# Shaping a minibinder for the lactose-specific EIIA component

The target is the lactose-specific EIIA component of the bacterial phosphotransferase system (PTS), which couples sugar uptake to phosphorylation.

Target sequence: MDMETIAMQIIASAGDGKALAFEALEEAKAGNFEKARTLLKESEQASLGAHKAQTGLLVQEANGKKADIDVLLIHSQDHLMTGIIAFELIREMITMYEQIYDLKIMIGERK

The starting binder, 81 residues long: SRAEIAELVKEAGASQDEVFAGGLTEEELEEHLEIQEDLEEKITEVIEGEEDPSALLVAKLLLTEIIVTIGIIKFRLAAAQ

The site is almost entirely helical. It mixes hydrophobic target residues, including L48, L58, V59, A62, L73, I74, M81, I84 and I85, with polar H51 and Q77 and acidic E61, D70, E88 and E92. The binder meets it with helices 1 and 3.

The structures and binding outcomes here are all computational predictions, not experimental measurements. Each design adds binder substitutions to the current lead, initially the starting sequence, and is compared with it.

## 1. Positions 9 and 58

With V9→I and V58→P, the design ranks better and becomes the current lead. On helix 1, isoleucine keeps valine's contacts with target L58 and V59, and its extra carbon may fill the space more fully. On helix 3, proline stays against target E61 and A62 but gives up target L58. Either substitution could account for the gain.

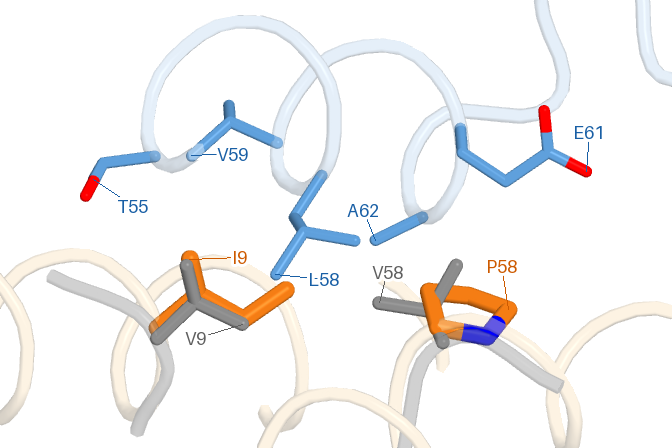
V9→I and V58→P, with old side chains gray, new ones orange, and target T55, L58, V59, E61 and A62 blue. Each close-up shows one of several predicted models, with close polar atoms joined by dashes; some don't hold up in repeat predictions, and the text doesn't count them.

## 2. Positions 61 and 75

L61→K with F75→Y ranks far worse, and the binder cannot be placed reliably. In the current lead, binder L61 nestles among target L58, L73 and Q77, while binder F75 lies against target E92. Burying lysine's charge in that largely nonpolar patch is plausibly costly, though tyrosine's hydroxyl may contribute.

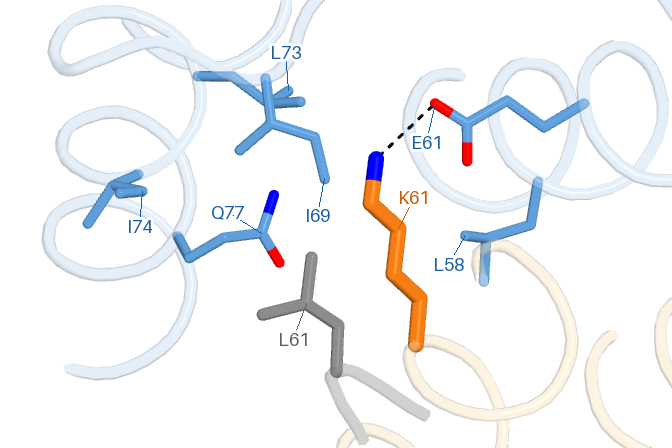
L61→K among target L58, L73, I74 and Q77.

## 3. Positions 10 and 61

K10→M and L61→I are expected to reduce affinity greatly. The modeled complex is uncertain, so only the old contacts guide us. Methionine removes the charge from a side chain resting on target V59. Isoleucine keeps position 61 hydrophobic but branches nearer the backbone, so shape may matter there too.

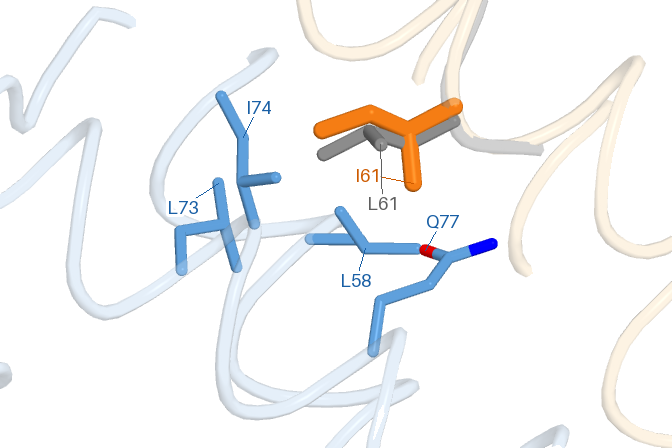
L61→I beside target L58, L73, I74 and Q77.

## 4. Positions 2 and 17

The design carrying R2→Q and D17→E ranks far worse, with no dependable binding geometry. Binder R2 normally hydrogen-bonds to the backbone of target E61 and A62, and binder D17 to target H51. Shortening the first side chain and lengthening the second could misalign either interaction.

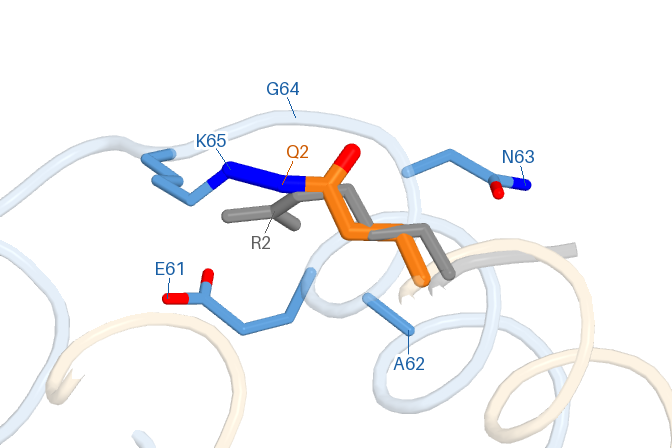
R2→Q near target E61, A62, N63 and G64.

## 5. Positions 20 and 57

F20→L plus L57→I ranks worse. Leucine at 20 still reaches target H51 and I84, though it offers less surface than a ring. Isoleucine at 57 keeps target D70 but loses I74. Thinner hydrophobic packing at either position could explain the decline.

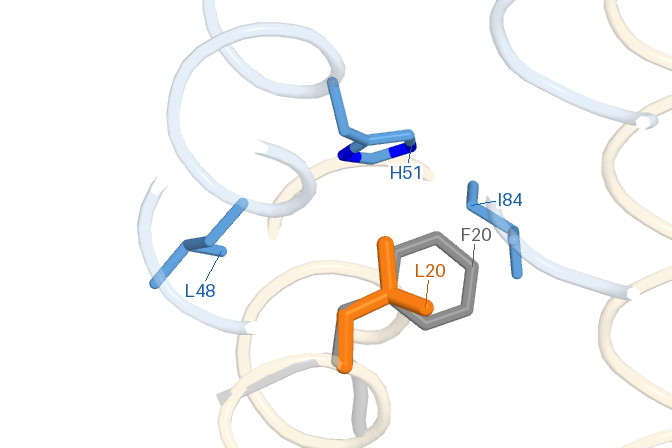
F20→L facing target L48, H51 and I84.

## 6. Positions 2 and 5

Together, R2→N and I5→V are expected to reduce affinity sharply. Both original residues touch target A62, and both replacements are shorter. No trustworthy complex emerges, but asparagine may be unable to reach the target backbone as arginine does.

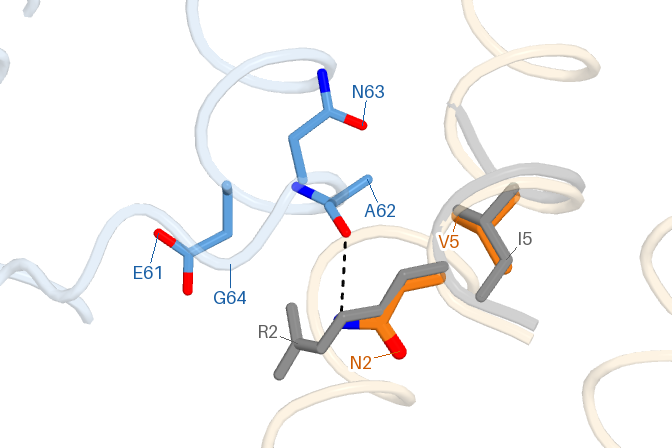
R2→N and I5→V near target E61, A62, N63 and G64.

## 7. Positions 10 and 61

Combining K10→A with L61→F gives a design that ranks far worse and has no clear placement. Alanine removes most of the side chain that meets target V59. Phenylalanine is hydrophobic, but its rigid ring may not fit leucine's space between target L58, L73 and Q77.

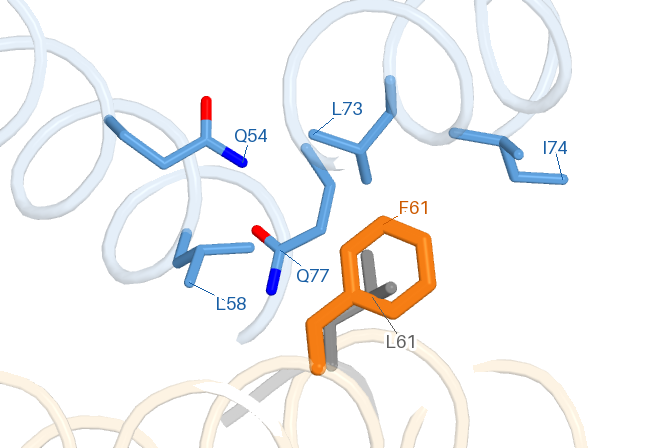
L61→F among target Q54, L58, L73, I74 and Q77.

## 8. Positions 13 and 72

G13→Q with I72→Y ranks far worse, leaving the bound arrangement in doubt. Binder G13 only grazes target H51 and T55, yet glycine may be what lets the helices approach closely. Binder I72 rests against target I84 and E88. Added bulk at either position could hold the surfaces apart.

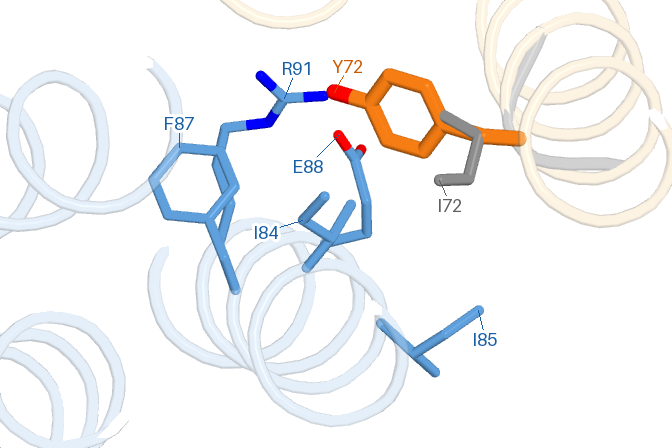
I72→Y, laid onto the earlier design's pose, near target I84, I85, E88 and R91.

## 9. Positions 9 and 75

I9→L and F75→Y are expected to reduce affinity markedly, and their new contacts cannot be read with confidence. Leucine's branching may suit target L58 and V59 less well than that of isoleucine or valine. Tyrosine at 75 is also suspect, since design 2 shares it, but neither design isolates it.

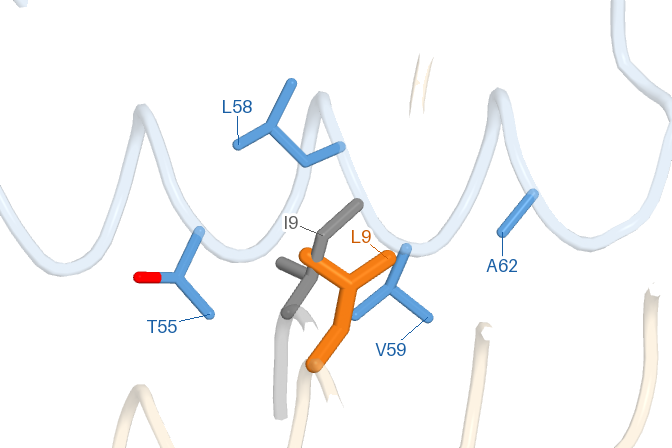
I9→L beside target T55, L58, V59 and A62.

## 10. Positions 61 and 62

With L61→K and L62→F, the binder ranks far worse and finds no convincing position on the target. Lysine again brings charge to a hydrophobic patch. Binder L62 only brushes target L58, and a ring there evidently does not rescue the design.

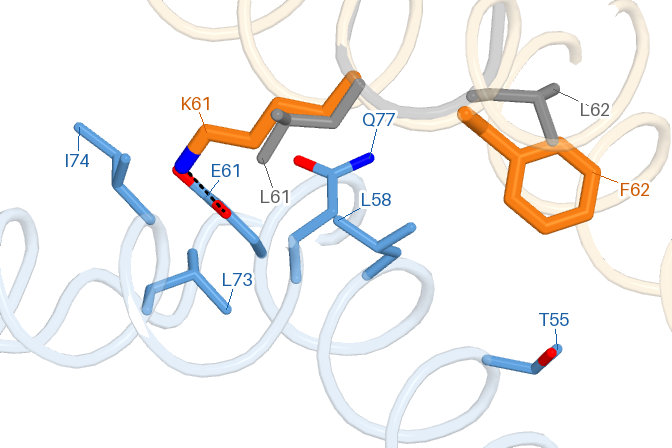
L61→K and L62→F near target T55, L58, L73 and Q77.

## 11. Positions 58 and 68

The pair P58→L and V68→T ranks worse. The new leucine adds target I69 to its contacts, and binder I72 gains target I85, but binder R2 and I5 no longer pack against target A62. Threonine keeps valine's neighbors, target M81 and I85, while placing a hydroxyl beside these nonpolar groups. That mismatch or the looser helix 1 packing may outweigh the gains.

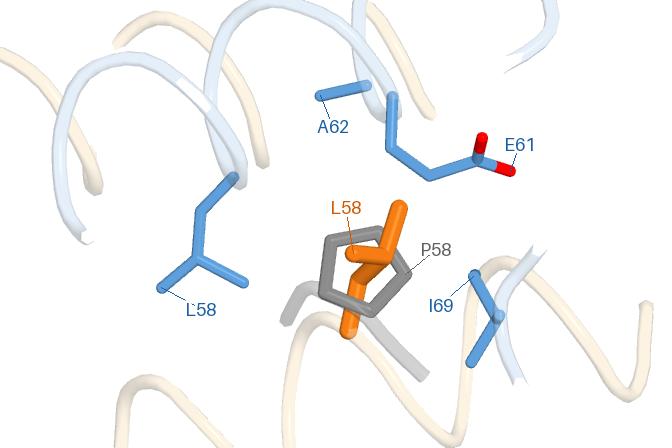
P58→L beside target L58, E61, A62 and I69.

## 12. Positions 17 and 65

D17→Y and E65→Q are expected to enhance affinity, and both enter the current lead. Glutamine keeps contact with target Q77 and M81 and adds a hydrogen bond to Q77. Its neutral amide may be easier to bury than a carboxylate.

Tyrosine stays on target L48 but gives up aspartate's contact with target K52 and hydrogen bond to H51. Binder A21 and I72 gain target L48 and I85, respectively. Removing either acid could be what helps.

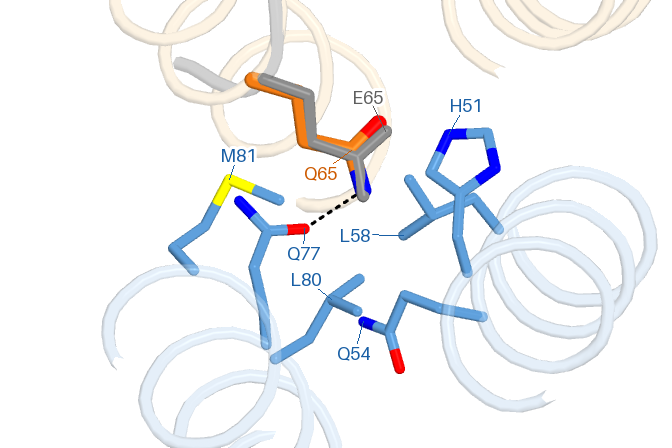
E65→Q among target H51, Q77, L80 and M81.

## 13. Positions 9 and 20

I9→R with F20→W ranks far worse than the new lead, and its modeled placement is unreliable. Arginine brings charge toward hydrophobic target L58 and V59. Tryptophan may be too large for the space phenylalanine occupies by target H51 and I84.

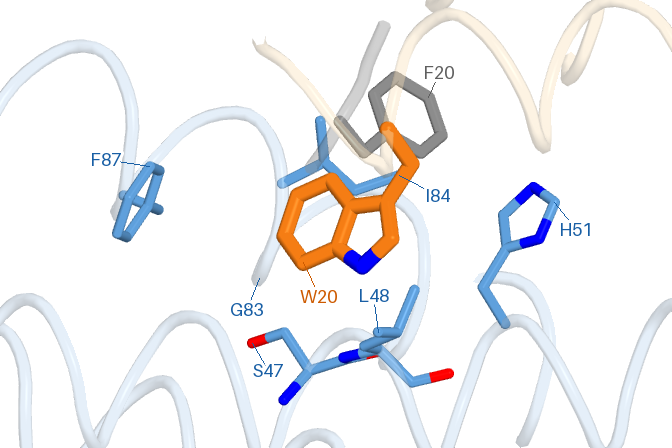
F20→W near target L48, H51, I84 and F87.

## 14. Positions 6 and 61

Introducing A6→I and L61→Y is expected to reduce affinity greatly, with no well-defined complex. Binder A6 sits just within reach of target V59, A62 and N63, so isoleucine could crowd them. Tyrosine adds bulk and a hydroxyl where the current lead's leucine meets target L58, L73, I74 and Q77.

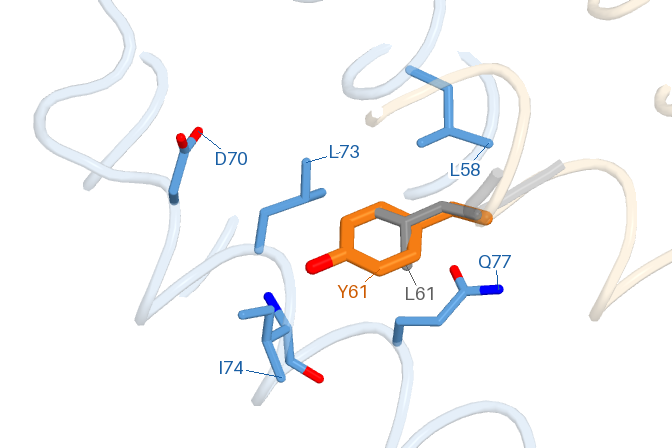
L61→Y among target L58, D70, L73, I74 and Q77.

## 15. Positions 16 and 57

The design with Q16→Y and L57→V ranks far worse, and how it would bind is unclear. Tyrosine replaces the amide that hydrogen-bonds to target H51. Valine, shorter than leucine, may miss target I74, as isoleucine does in design 5.

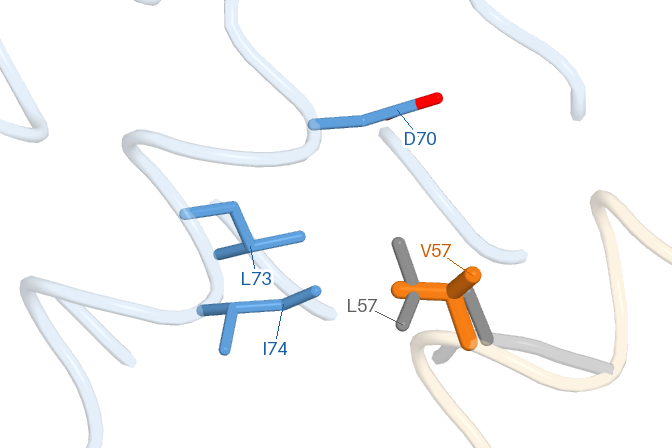
L57→V beside target D70, L73 and I74.

## 16. Positions 72 and 76

I72→E and R76→K are expected to reduce affinity steeply. Without a credible complex, charge offers a tentative explanation: glutamate replaces a hydrophobic contact with target I85 and E88 and could repel the latter. Lysine stays positive but may not reproduce arginine's salt bridge to target E88.

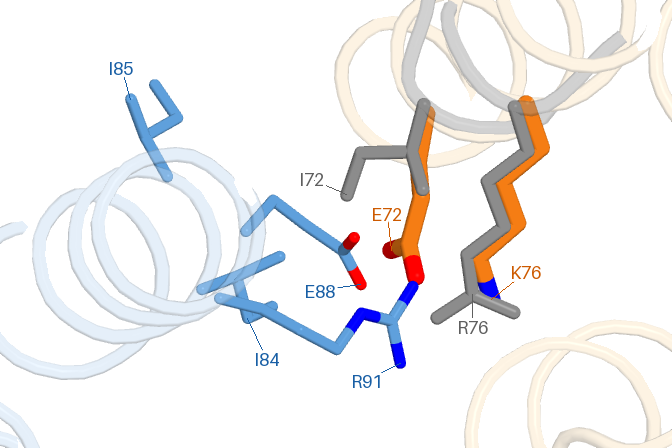
I72→E and R76→K facing target I84, I85, E88 and R91.

## 17. Positions 57 and 65

L57→I combined with Q65→Y ranks far worse. Isoleucine again loses target I74. Tyrosine leaves target Q77, hydrogen-bonds to H51 instead, and lies against H51, L80 and M81.

Binder G13 and Y17 also gain contact with target H51, but binder Q16 loses its bond there, and binder I72 loses target I85. The rearranged contacts apparently do not repay those lost.

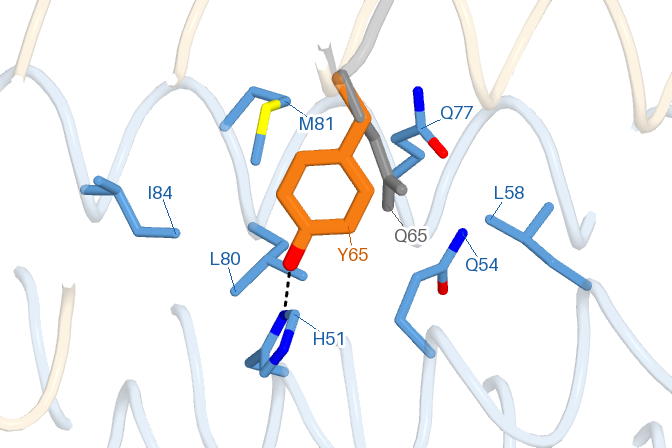
Q65→Y among target H51, Q77, L80 and M81.

## 18. Positions 64 and 79

With T64→S and A79→V, the design ranks better and becomes the current lead. Valine turns a glancing contact with target E92 into fuller packing, while serine, like threonine, only skims target Q77. Binder Q65 loses target M81, and binder I72 loses target I85. Extra packing near the end of helix 3 may help, but the contacts do not settle the cause.

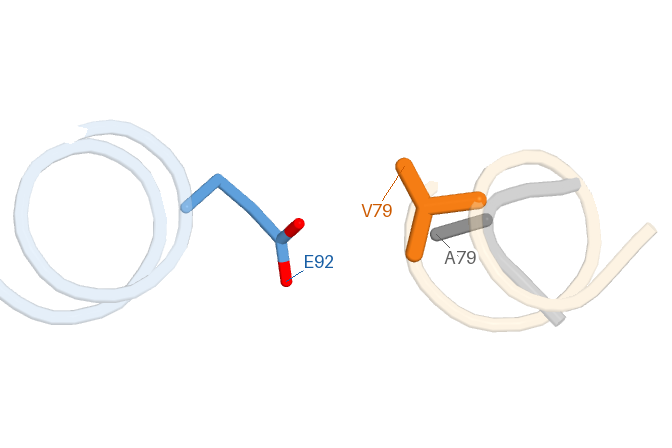
A79→V beside target E92.

## The resulting binder

The best design overall is design 18, carrying V9→I, D17→Y, V58→P, T64→S, E65→Q and A79→V. It ranks far better than the start, and its interface is predicted with confidence.

Final sequence: SRAEIAELIKEAGASQYEVFAGGLTEEELEEHLEIQEDLEEKITEVIEGEEDPSALLPAKLLLSQIIVTIGIIKFRLAVAQ

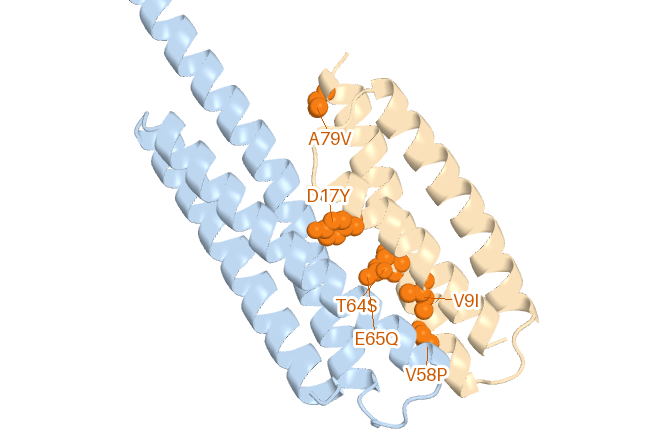
The final complex, with the target pale blue, the binder pale orange, and side chains that differ from the start as orange spheres.

## What this target wants from a binder

The predictions favor a closely fitted hydrophobic center: binder L61 among target L58, L73 and I74, binder I9 on target L58 and V59, and binder L57 reaching target I74. Binder F20 and V68 cover the patch formed by target M81, I84 and I85. Binder Y17 and A21 meet target L48, while binder I5 and P58 meet target A62.

For polar contacts, they favor a long hydrogen-bond donor at binder R2 for the backbone of target E61 and A62, amides at binder 16 and 65 for target H51 and Q77, and binder R76 opposite target E88. Nonpolar binder I72, F75 and V79 extend the interface along target E88 and E92.

They disfavor charge at binder positions 9, 61 and 72, shorter side chains at 2, branching near the backbone at 57, and extra bulk at 6, 13, 20 and 65. Every design that replaces L61 ranks far worse. Because all substitutions come in pairs, these preferences for single positions remain inferences.